Substitutions in a minibinder against a tripartite tricarboxylate transporter substrate-binding protein

The target was the tripartite tricarboxylate transporter substrate-binding protein from Pseudomonadota.

Target sequence: MKTLLSAAAAAILSVSAAYADWAPSGPIKLQIGFKAGGGADTMARLIAEDIQAEYGWTLLPENVTGAGGGVMARSVKDSAADGLTIGVGITDTFAYGVLAARDPGYATSDFEYLSTLAGTQMGIVAKSDRGWKNMSDVIAAAKAGEEISFGAMTPRLADGSYYIGKVNGVEFNIVSSYKGGKAVLNAVNASDVDIGWVAGPQKSGVSAGDLLNLANGEDKPLRVSPDAQTLAEIGVDFFFGATFVAIAPAGLPDDARLALSDAISTVVQKDGTKSNAFISKALTIKVMTGDEARSYVEGELADAEALLNATVE

Starting binder sequence: MKEEILKELDKIYEEHMDDFDDFGDYVIDLFVKYAKNGKITEEEAKEIFKEAGLDPLYKFFIKKLKK

Every structure and binding outcome here was computed rather than measured.

The first variant was F20N/D21N/L57Q. In the binder's loop, F20 had rested against target A40, F244 and L283, and the backbones of F20 and D21 had hydrogen-bonded to target G39 and K35, respectively. Binder L57, in helix 4, had touched target G37. Against the starting baseline, the variant was predicted to be a far poorer binder. It could not be placed reliably on the target. Losing two hydrophobic side chains may have contributed.

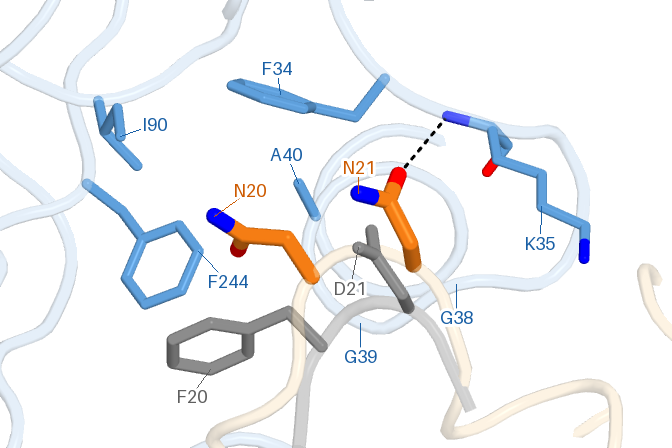
Binder F20N and D21N near target K35, G39 and F244, with old side chains gray, new ones orange and target residues blue. These views use one predicted model apiece and draw its polar contacts as dashes; a bond that most other predictions lack is treated as absent in the text.

F20G/G24F/D25G changed the same loop phenylalanine and two helix 2 residues: G24, which had shared a backbone hydrogen bond with target G37, and D25, which had formed a salt bridge with target K35. Predicted binding worsened greatly, and the baseline stayed. No dependable complex emerged to show which substitution mattered.

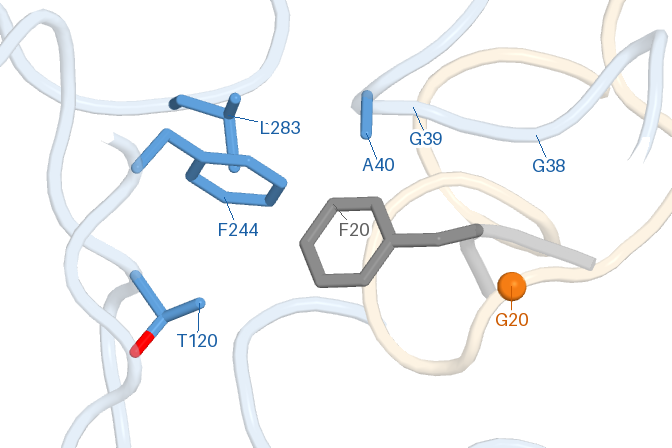
Binder F20G near target A40, F244 and L283.

L57M alone replaced the helix 4 leucine that had touched target G37. Relative to the baseline, it made the modelled interaction stronger and was carried forward. Binder M57 and its neighbor P56 now met target T42, suggesting that flexible, unbranched methionine fitted this surface better.

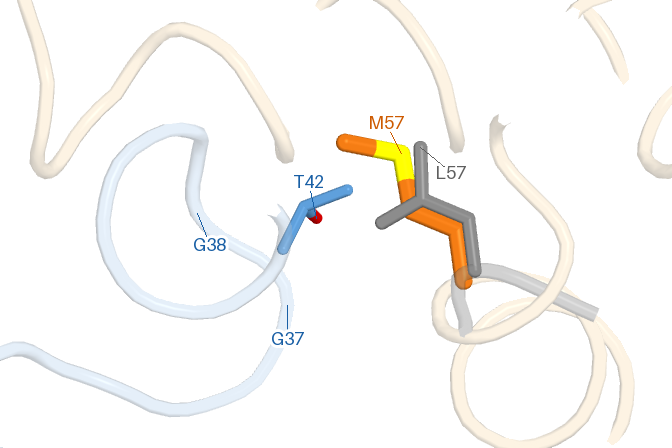
Binder L57M near target G37, G38 and T42.

Next came E15Y/D25A/F60H. Binder E15, in helix 1, and D25 had formed salt bridges with target K182 and K35, respectively, while binder F60, in helix 4, had covered target A36 and G37. The computed effect on binding was strongly negative, and the variant was dropped. Its placement was uncertain, but removing two acidic partners of target lysines was a plausible cost.

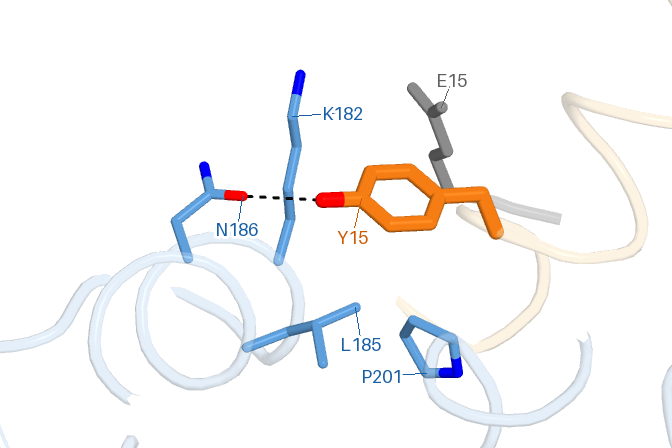
Binder E15Y near target K182, L185 and N186.

F20Y added a hydroxyl to the loop ring, which in this baseline had contacted target T120, F244 and L283. With it in place, the binder was expected to bind better, and it became the baseline. Y20 lay against target F34, A40 and F244 and kept the backbone bond to target G39, while binder D18 gained one to target A282. The benefit probably came from reseating the loop, since no hydrogen bond was seen for the hydroxyl itself.

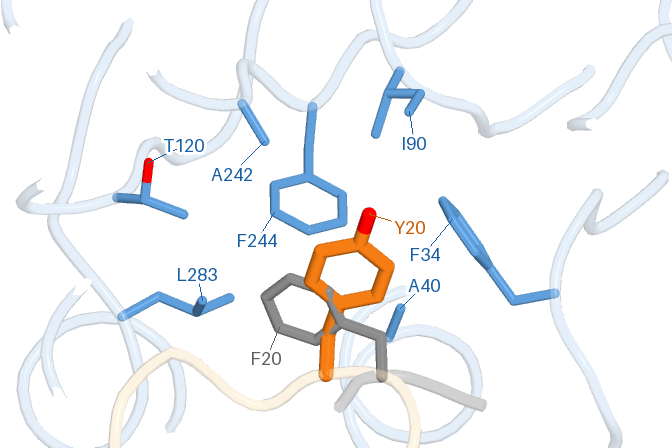
Binder F20Y near target F34, A40, I90 and F244.

E14L/D18F/D21I made three acidic residues hydrophobic. Binder E14, in helix 1, had hydrogen-bonded to target S204. In the loop, D18 had contacted target T120, A199, G200, A282 and L283, and D21 had bonded to target K35. Against the baseline, this was predicted to leave a much poorer binder, and it was discarded. No trustworthy binding geometry resulted, so a need for polarity here remained conjecture.

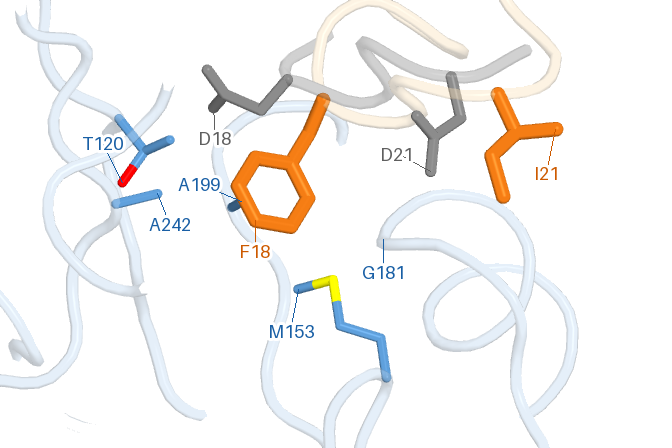
Binder D18F and D21I near target T120, M153 and A199, with the old binder laid onto the new pose.

In I28F/A35V/D55H, binder I28 had only grazed target G37, and A35, also in helix 2, had made no lasting contact. Binder D55, in helix 4, had paired with target K274 but sat near the like-charged target E49. Predicted binding improved, and all three substitutions were kept. H55 hydrogen-bonded to target E49 and still touched K274, binder F28 settled against target G37, and binder V35 stayed off the interface. Relief of repulsion and fuller packing were both plausible, but their contributions could not be separated.

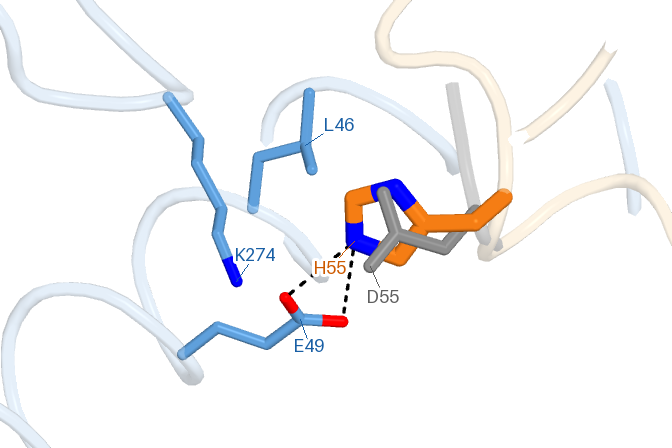
Binder D55H near target L46, E49 and K274.

D21W replaced the loop aspartate that had touched target F34 and hydrogen-bonded to the backbone of target K35. Relative to the baseline, the modelled interaction became much weaker, and the substitution was rejected. W21 reached target G68 and bonded to K35 through its own backbone, but binder Y20 lost its backbone bonds to target G39 and A40, and binder F23 left target F278. The bulky indole apparently displaced its neighbors.

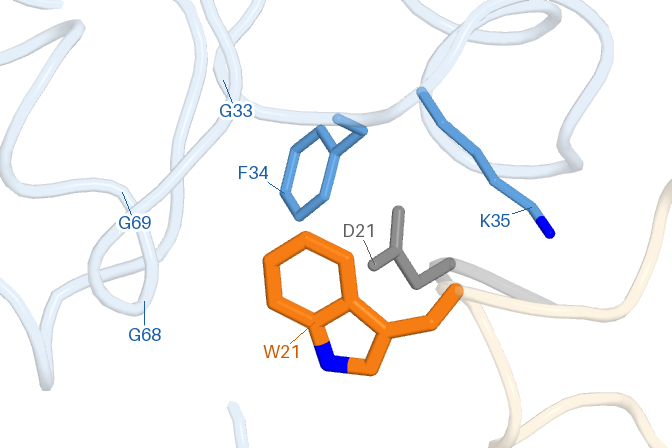
Binder D21W near target F34, K35 and G68.

E14V/D18Q/G24S followed. Binder E14 had hydrogen-bonded to target S204, D18 had rested on target A199 and P201, and G24 had skimmed target G37 to G39. The predicted effect was strongly negative, so the baseline held. V14 lost the hydrogen bonds, while Q18 kept the aspartate's contacts. Binder S24 pressed on target G37, and binder F28 and M57 lost their contacts with target G37 and T42. Either lost bonding or crowding could have been responsible.

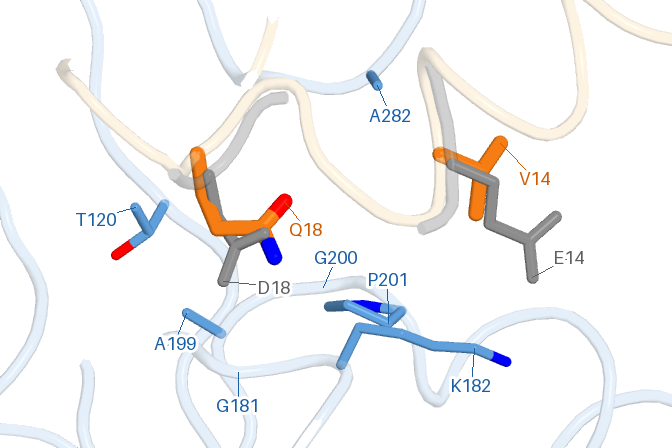
Binder D18Q and E14V near target A199, G200, P201 and A282.

F23H altered the helix 2 ring that had lain against target G39 and F278. With histidine there, the binder was expected to bind far worse, and phenylalanine was retained. H23 still touched target G39 but no longer F278, suggesting that a smaller, more polar ring could not span this hydrophobic contact.

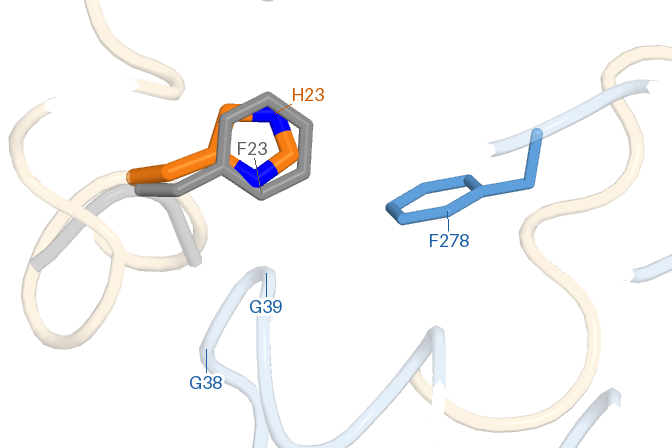
Binder F23H near target G38, G39 and F278.

E14R/D18Y/F23I revisited binder E14, bonded to target S204; D18, against target A199 and P201; and F23, against target G39 and F278. Against the baseline, the prediction was a far poorer binder, which was not kept. Y18 spread onto target T120, G200 and L283, but binder R14 lost target S204 and binder I23 lost target F278. These losses probably outweighed the added packing.

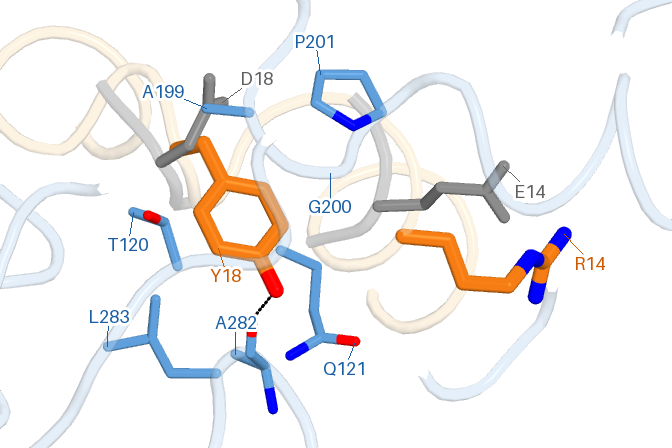
Binder D18Y and E14R near target T120, A199, P201 and L283.

In D10G/E14V/D19L, binder D10, in helix 1, had formed a salt bridge with target K281, E14 had bonded to target S204, and loop residue D19 had brushed target G180. Computed binding worsened sharply, and the variant was set aside. L19 found target I90, A242 and F244, but the polar bonds at binder positions 10 and 14 disappeared, as did the bridge from binder E15 to target K182. New hydrophobic contact seemingly could not compensate for loosening helix 1.

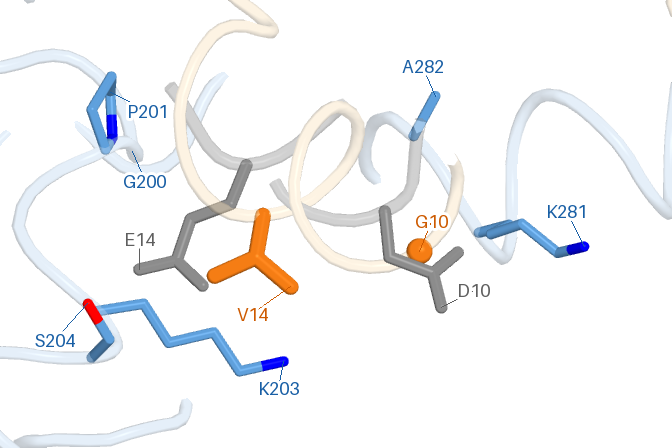
Binder E14V and D10G near target P201, S204 and K281.

Y13M/V32I/L54I involved three binder helices. Y13 had contacted target F278 and K281, V32 had no regular target partner, and L54 had touched target F278. Relative to the baseline, the predicted interaction was stronger, and all three were carried forward. M13 kept only target K281, I54 kept target F278, and I32 remained off the interface. The contacts did not explain the gain.

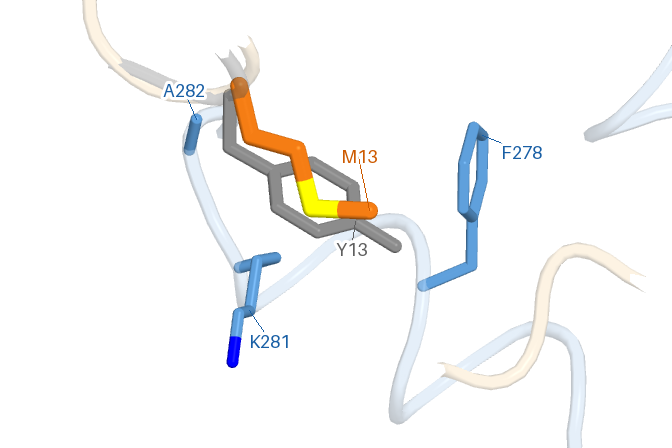
Binder Y13M near target F278, K281 and A282.

Y20G removed the loop tyrosine, which had nestled against target F34, I90 and F244 and made backbone bonds to target G39 and A40. The effect on predicted binding was negative, and tyrosine stayed. G20 held no persistent contact, and binder D22 lost its salt bridge to target K35. The ring likely both filled space and positioned the backbone for bonding.

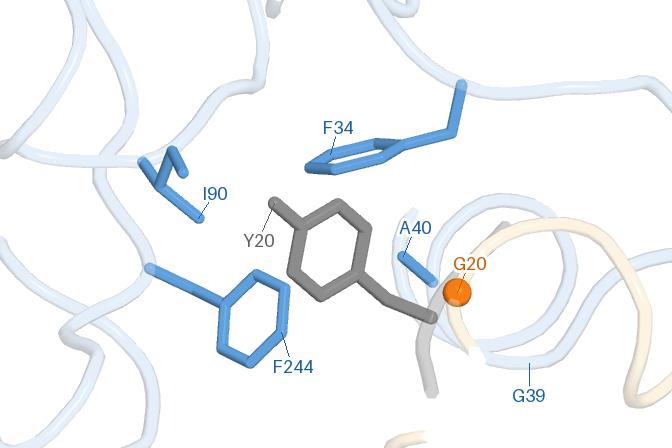
Binder Y20G near target F34, G39, A40, I90 and F244.

The best design carried Y13M/F20Y/I28F/V32I/A35V/L54I/D55H/L57M. It was predicted to bind far better than the start, with a confidently modelled interface.

Final binder sequence: MKEEILKELDKIMEEHMDDYDDFGDYVFDLFIKYVKNGKITEEEAKEIFKEAGIHPMYKFFIKKLKK

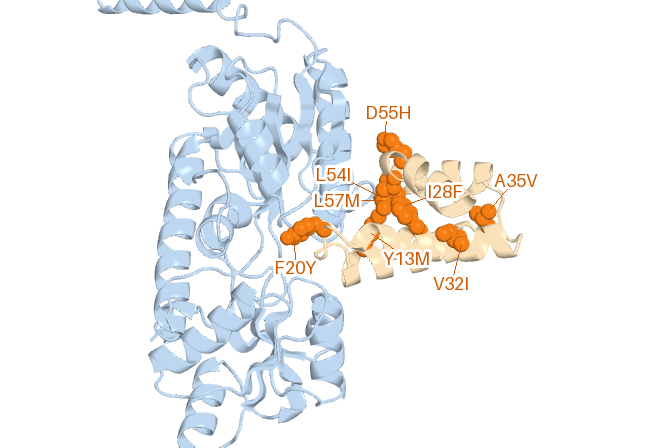
The whole final complex, with the target pale blue, the binder pale orange and side chains that differ from the start as orange spheres.

Overall, the predictions favored two aromatic anchors on the binder: tyrosine at 20, against target F34, I90 and F244, and phenylalanine at 23, against target G39 and F278. They also preferred methionine to leucine at 57, beside target T42, and compact aspartate to tryptophan at 21. Single substitutions supported each of these choices.

Evidence elsewhere came from combined substitutions. The favored design kept acidic binder residues facing target lysines (D10 with K281, E15 with K182, and D22 and D25 with K35), and binder E14 hydrogen-bonded to target S204. It also placed histidine at 55 beside target E49 and phenylalanine at 28 over target G37. The predictions argued against shrinking either anchor or adding great bulk at 21 and, less directly, against enlarging binder G24 or trading the polar contacts for hydrophobic ones.